Q: The target is a YdeI/OmpD-associated family protein from Actinomycetes, possibly a single domain of it: MAAGEVLEVEVELDTAPRELEVPEPLAEALARDSRAQAFWETLSYSNRQWHVLQVTSAKTDTTRERRIEKSIGMLRDGRAR

The starting design is a 91-residue minibinder: EKKKKFTFEYFEILENFEDLIKDDDVSEDGLKQILKFLNELEKNDGDGMDPPEREEFLRLIKELKKLVKKKLKKYAKEKKKKKKKKKKKKQ

Structure prediction before any mutation:
Amino acid sequence: MAAGEVLEVEVELDTAPRELEVPEPLAEALARDSRAQAFWETLSYSNRQWHVLQVTSAKTDTTRERRIEKSIGMLRDGRAR
Amino acid sequence: EKKKKFTFEYFEILENFEDLIKDDDVSEDGLKQILKFLNELEKNDGDGMDPPEREEFLRLIKELKKLVKKKLKKYAKEKKKKKKKKKKKKQ
């Protein structure tokens, strides 16, 4: 029997009711662009997870950076994809 | 309003994942992570959908999981081939 649910206090609906690991390069890119960061915070867990997996699944650093830039551009424009 | 947008978003997410899975620039570890997420999505999401939409959503997830597993098998086969080639080449 697991220790049960971790009782994390949710003060609002949440931005991440499930655990989401954002890779540092993506988190840093979001931190540098307040407009993209603000829109990111409105996204569902699943949409955030897509951006994360798009980044972490890249085979090369060049592809990873390109995917990060693409994500930031979409988010700045208020687009989830 | 919010429910409708949520349902639309889920189907778009599946289309995005299909494109990602088919991309040649997806690592083996990335495919494993995608599979883990698809399993979570199958278990935990789609509750706000009406039954026919939820059935279609679940069906699409299963199809995507098949694609991921097929690609993972290809990586496993390629690893075996490379090991055999190295062994043969090495005297």
């Amino acid at each position: 029997m697991a220790a049960g649910e971790v009782l994390e206090v949710e003060v609002e609906l949440d931005t991440a009711p499930r655990e989401l690991e954002v890779p540092e390069p993506l988190a840093e890119a979001l931190a540098r662009d307040s407009r993209a960061q603000a829109f990111w915070e409105t996204l569902s867990y699943s949409n955030r997870q897509w951006h994360v997996l798009q980044v972490t699944s890249a085979k090369t650093d060049t592809t990873r950076e390109r995917r990060i830039e693409k994500s930031i551009g979409m988010l700045r424009d208020g687009r989830a994809r | 309003e919010k429910k409708k947008k949520f349902t639309f978003e889920y189907f778009e997410i599946l289309e995005n994942f299909e494109d990602l899975i088919k991309d040649d620039d997806v690592s083996e570890d990335g495919l494993k992570q995608i599979l883990k997420f698809l399993n979570e999505l199958e278990k935990n999401d789609g509750d706000g959908m009406d039954p026919p939409e939820r059935e279609e959503f679940l069906r699409l997830i299963k199809e995507l999981k098949k694609l991921v597993k097929k690609k993972l098998k290809k990586y496993a086969k390629e690893k075996k081939k490379k090991k055999k080639k190295k062994k043969k080449k090495k005297q």

How does it sit?

A: Its first two helices lie against the target's helical stretch from S46 to S57, with binder F17 on W50 and L53. The acidic loop between them meets target K59, T63 and R67, while binder E12 pairs with target R81. All structures and binding effects here are computed, not measured. Each variant is compared with the reference, the best design so far.

Q: Binder Q33, in helix 2, rests on target L53 and hydrogen-bonds to T56. What does Q33V do?

A: It is predicted to bind far worse, with no reliable pose. Valine is shorter and cannot replace the hydrogen bond, which may explain the loss.

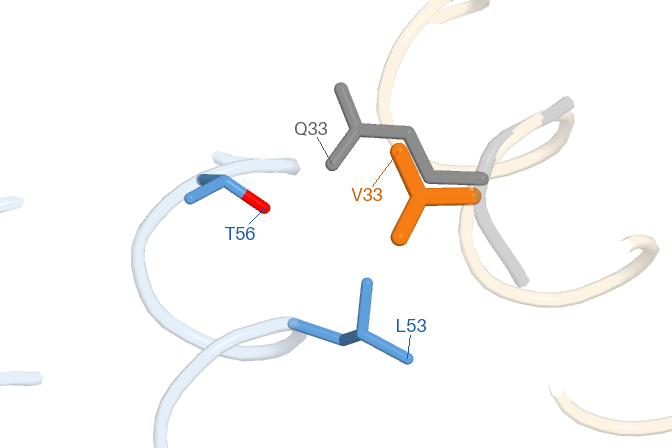
Q33V overlaid on the reference pose near target L53 and T56, with the old side chain gray, the new one orange and target residues blue. In every panel, a dashed line is a polar contact in that particular model; only those that persist from model to model count as bonds in the text.

Q: What about I13L, in helix 1, where isoleucine touches target S46 and N47?

A: This variant is predicted to bind better and becomes the reference. Leucine contacts target W50 and R81 instead. Branching farther from the backbone probably helps it reach the tryptophan ring.

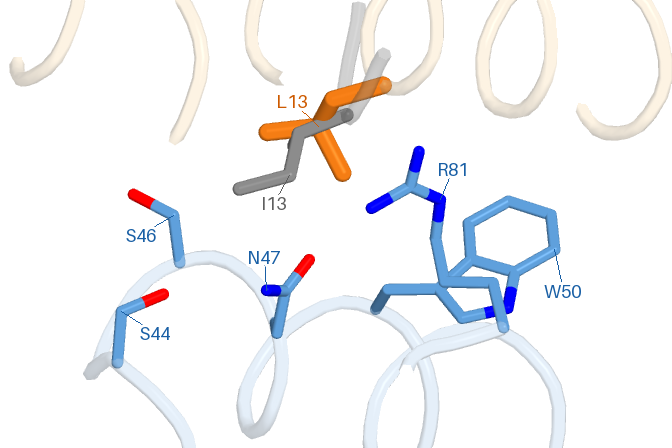
I13L with target S46, N47, W50 and R81.

Q: And L13E, replacing that leucine on target W50 and R81?

A: Predicted binding is far worse, and no convincing pose emerges. Burying a charge against tryptophan is probably costly, even with an arginine nearby.

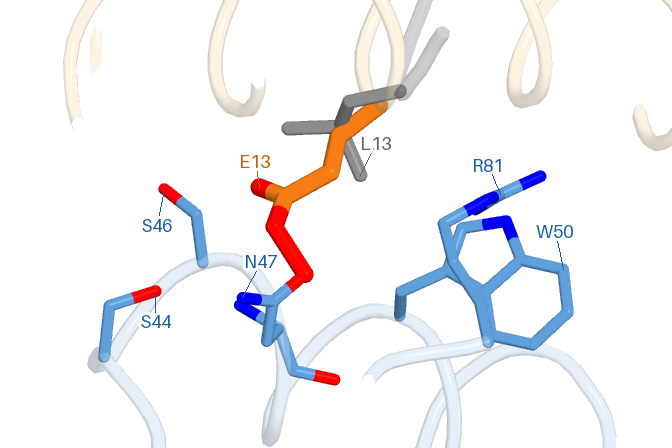
L13E with target S46, N47, W50 and R81.

Q: In helix 1, F8 has no steady target contact and E9 grazes target R81. How do F8R and E9L fare together?

A: They are predicted to bind better, and both are kept. R8 makes no steady contact, and L9 brushes target N47 and A80. Binder L13 gains S46 and N47 but leaves R81, while E12 trades its R81 salt bridge for packing. The helix may settle more favorably, but neither mutation can be credited alone.

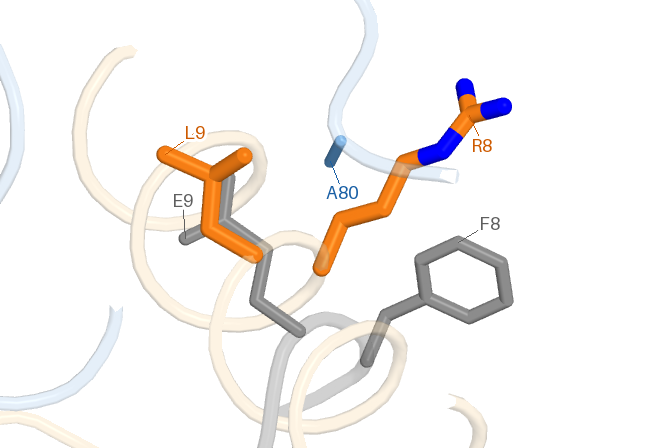
F8R and E9L with target A80.

Q: I34, in helix 2, lies against target L53. What happens with I34L?

A: The variant is predicted to bind far worse and lacks a dependable pose. Both residues are hydrophobic and equal in size, so isoleucine's shape seems to matter.

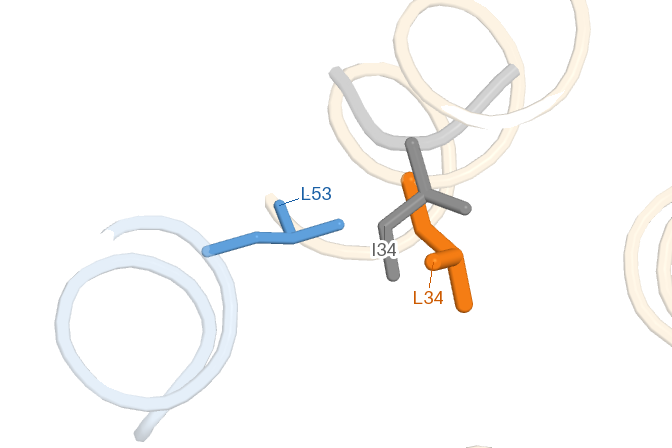
I34L with target L53.

Q: What if I34N replaces that L53 contact, alongside E40I, where helix 2 glances off target R18?

A: Predicted binding is again far worse, with the pose uncertain. Polar asparagine probably suits L53 poorly, although E40I may contribute.

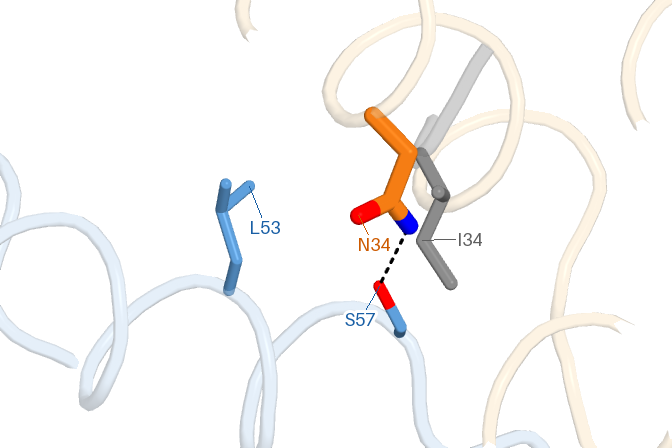
I34N with target L53 and S57.

Q: In helix 1, E12 touches target A80 and R81, and E15 packs against R81 and forms a salt bridge with it. What of E12R with E15A?

A: The pair is predicted to bind far worse. R12 only skims R81, A15 has no steady contact, and binder N16 loses its hydrogen bonds to A80 and R81. Removing acids and adding a positive charge beside the target's arginine probably disrupts this patch.

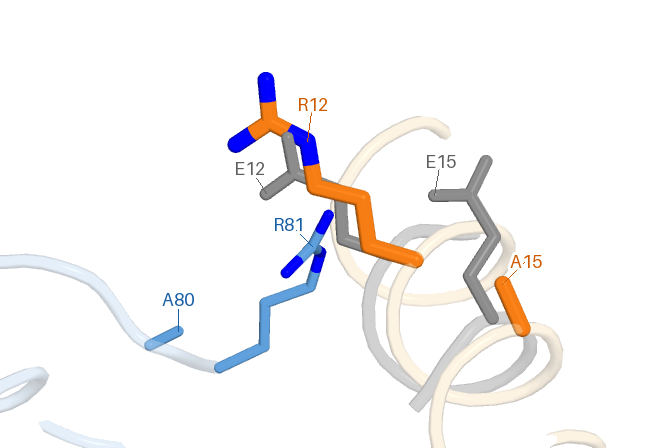
E12R and E15A with target A80 and R81.

Q: D19, a turn beyond E15, also forms a salt bridge with target R81. How about E15Y with D19W?

A: This is predicted to bind far worse, without a credible pose. Aromatic rings can stack on arginine, but here they apparently cannot replace the acids.

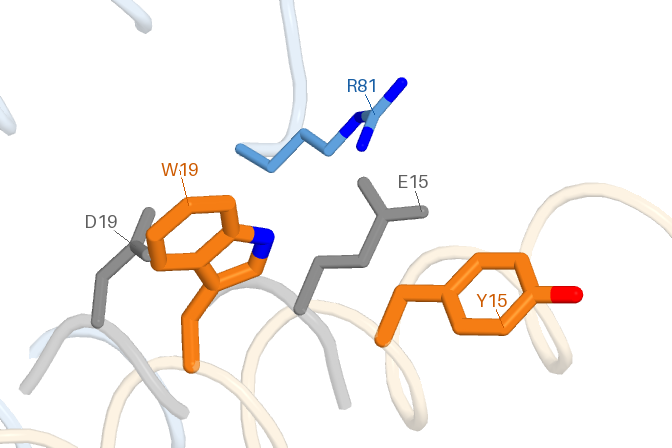
E15Y and D19W with target R81.

Q: F17 sits on target W50 and L53, and E40 grazes target R18. What do F17N and E40D do?

A: Together they are predicted to bind far worse, and the pose is unresolved. Losing the ring that covers this hydrophobic patch is the likelier cause, though it is not isolated.

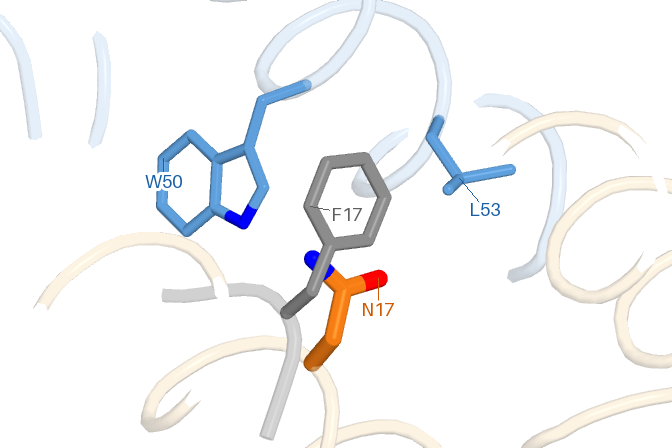
F17N with target W50 and L53.

Q: L9 brushes target N47 and A80, and Q33 rests on L53. What about L9E with Q33L?

A: Predicted binding is worse. L33 only lightly touches target L53 and T56, and E9 grazes R81. Binder E12 and L13 return to their earlier R81 contacts, hinting that position 9 influences how helix 1 sits. Either mutation could carry the cost.

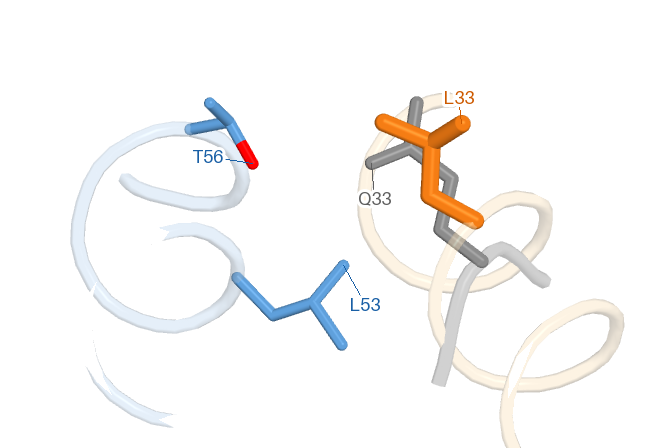
Q33L with target L53 and T56.

Q: F37, in helix 2, covers target Y45, S46, Q49 and L53. How does F37M fare with E15D, at the salt bridge to target R81?

A: The variant is predicted to bind far worse. M37 exchanges Y45 for W50 and keeps the rest, while D15 hardly reaches R81. Aspartate may be too short despite its charge, though methionine could share the blame.

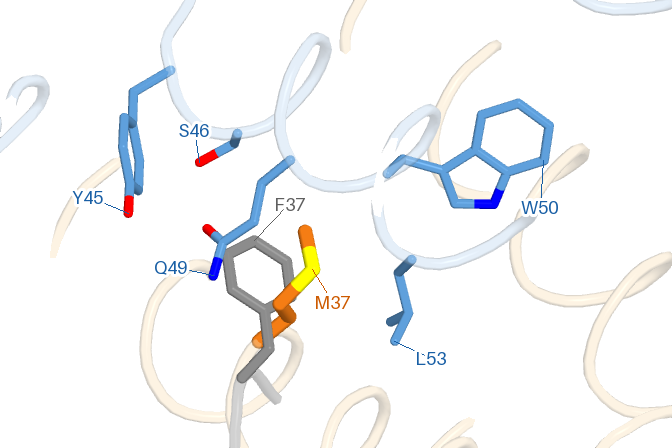
F37M with target Y45, S46, Q49, W50 and L53.

Q: And E12R with L13E? E12 touches target A80 and R81, and L13 touches S46, N47 and W50.

A: They are predicted to bind far worse, with no trustworthy pose. L13E did this alone earlier, so little can be inferred about E12R.

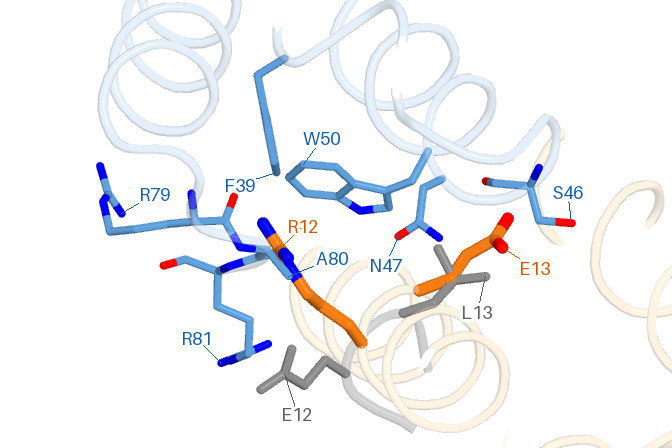
E12R and L13E overlaid on the reference pose near target S46, N47, W50, A80 and R81.

Q: N16, in helix 1, packs against target W50 and hydrogen-bonds to it through the backbone. It also bonds to R81 and the A80 backbone. What does N16G do?

A: Predicted binding is far worse. Only the backbone bond to W50 survives, and binder E12 and E15 stop packing on R81. The asparagine side chain seems to organize this patch, and glycine may also loosen the helix.

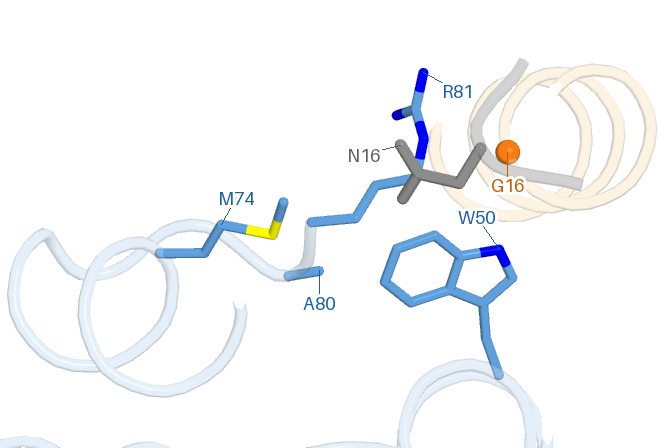
N16G with target W50, A80 and R81.

Q: How about N16V, at the same spot among target W50, A80 and R81?

A: It too is predicted to bind far worse, this time without a settled pose. Valine offers bulk but no side-chain hydrogen bonds, suggesting that the amide matters.

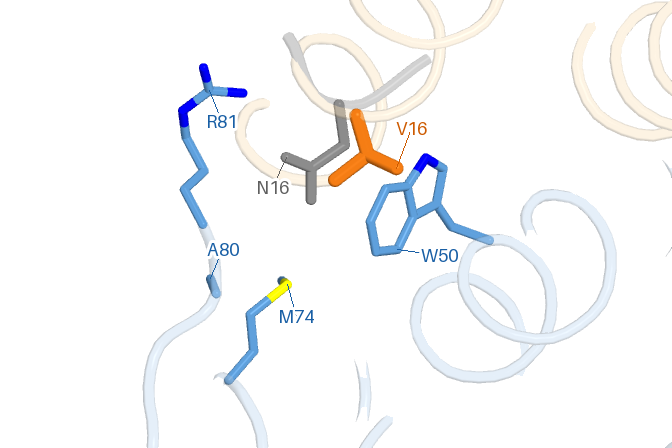
N16V overlaid on the reference pose near target W50, A80 and R81.

Q: L20, in helix 1, lies on target L53 and Q54. What happens when L20A joins E15Q, at the R81 salt bridge?

A: The combination is predicted to bind far worse. The pose shifts, Q15 has no steady contact, and A20 just skims target Q54 and R67. Binder N16 loses hydrogen bonds to W50 and A80. Lost charge and lost hydrophobic bulk could both contribute.

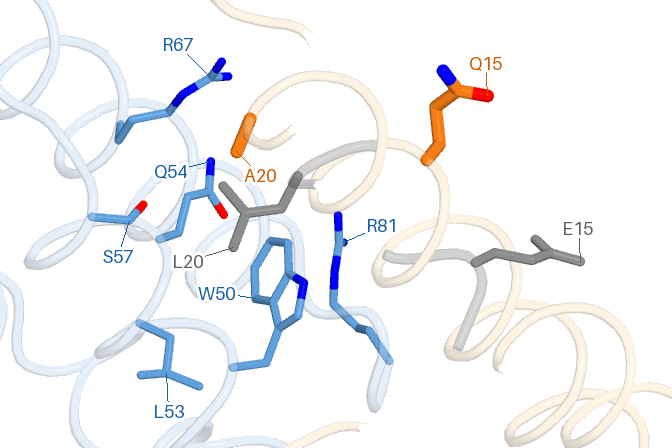
E15Q and L20A with target L53, Q54, R67 and R81.

Q: What about N16G with F37V, changing the link to target W50, A80 and R81 and the ring on Y45, S46, Q49 and L53?

A: Predicted binding is far worse. V37 retains only Q49 and L53, G16 keeps just its backbone bond, and binder E15 loses R81. N16G is costly alone, so valine's effect is unclear.

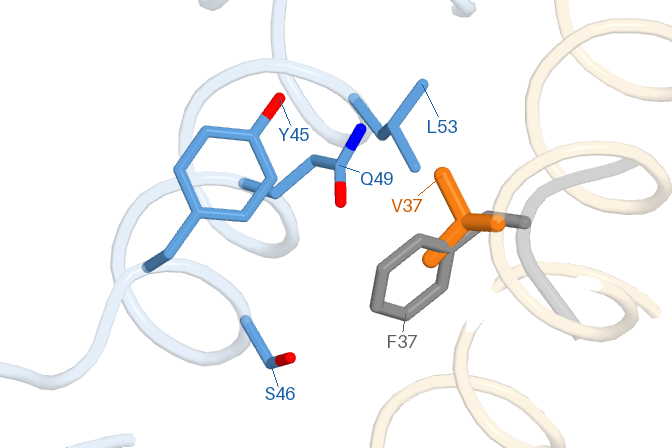
F37V with target Y45, S46, Q49 and L53.

Q: Y10, in helix 1, grazes target S46. How does Y10N fare with F37T, replacing the ring on target Y45, S46, Q49 and L53?

A: This variant is predicted to bind better and becomes the reference. N10 has no steady contact, while T37 packs against Q49 and L53 and hydrogen-bonds to Q49. Binder D25 rearranges its contacts with target K59 and gains a bond to T60. Threonine's methyl and hydroxyl may suit this partly polar surface, but Y10N could also account for the gain.

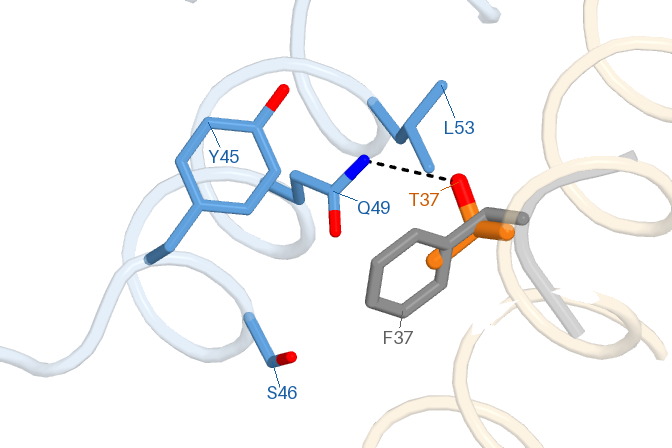
F37T with target Y45, S46, Q49 and L53.

Q: Loop residue D25 hydrogen-bonds with target K59, T60, T63 and R67. What does D25E do alongside N16G, at the W50, A80 and R81 site?

A: The pair is predicted to bind far worse. E25 keeps T63 and a backbone bond to K59 but loses T60 and R67. G16 retains only its backbone bond, and binder E15 and D19 lose their R81 salt bridges. Glutamate may be too long for the loop, though N16G alone could explain the outcome.

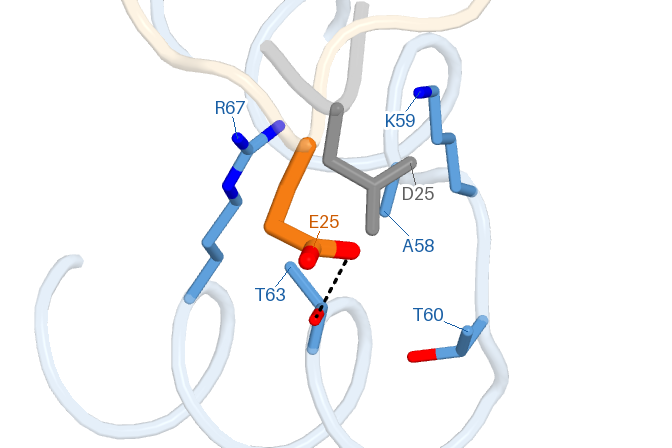
D25E with target K59, T60, T63 and R67.

Q: Which design comes out best overall?

A: The one carrying F8R, E9L, Y10N, I13L and F37T, which is predicted to bind far better than the start, with a confidently modelled interface: EKKKKFTRLNFELLENFEDLIKDDDVSEDGLKQILKTLNELEKNDGDGMDPPEREEFLRLIKELKKLVKKKLKKYAKEKKKKKKKKKKKKQ

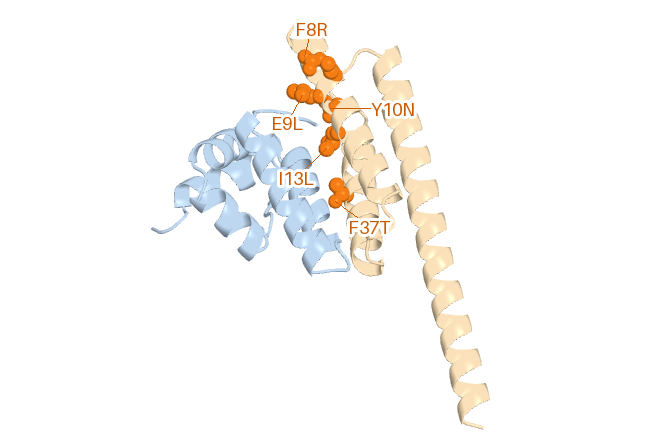
The final complex, with the target pale blue, the binder pale orange and side chains that differ from the start as orange spheres.

Q: What does this target want from a binder?

A: The predictions favor hydrophobic cover for target W50 and L53, supplied by binder L13, F17, L20 and I34, with glutamine at 33 also resting on L53. Shape counts, since leucine is preferred at 13 and isoleucine at 34. Around target R81, they favor asparagine at 16, flanked by acids at 12, 15 and 19, although those acids change only in paired mutations.

In the binder's loop, D23 pairs with target R67, D25 bonds to K59, T60 and T63, and S27 bonds to S57. At 37, a small threonine bonding to target Q49 is compatible with better predicted binding.

The predictions argue against a negative charge at 13, glycine or valine at 16, valine at 33 and leucine at 34. Less certainly, they discourage shrinking F17 or L20, and shortening, neutralizing or reversing the acids that face target R81.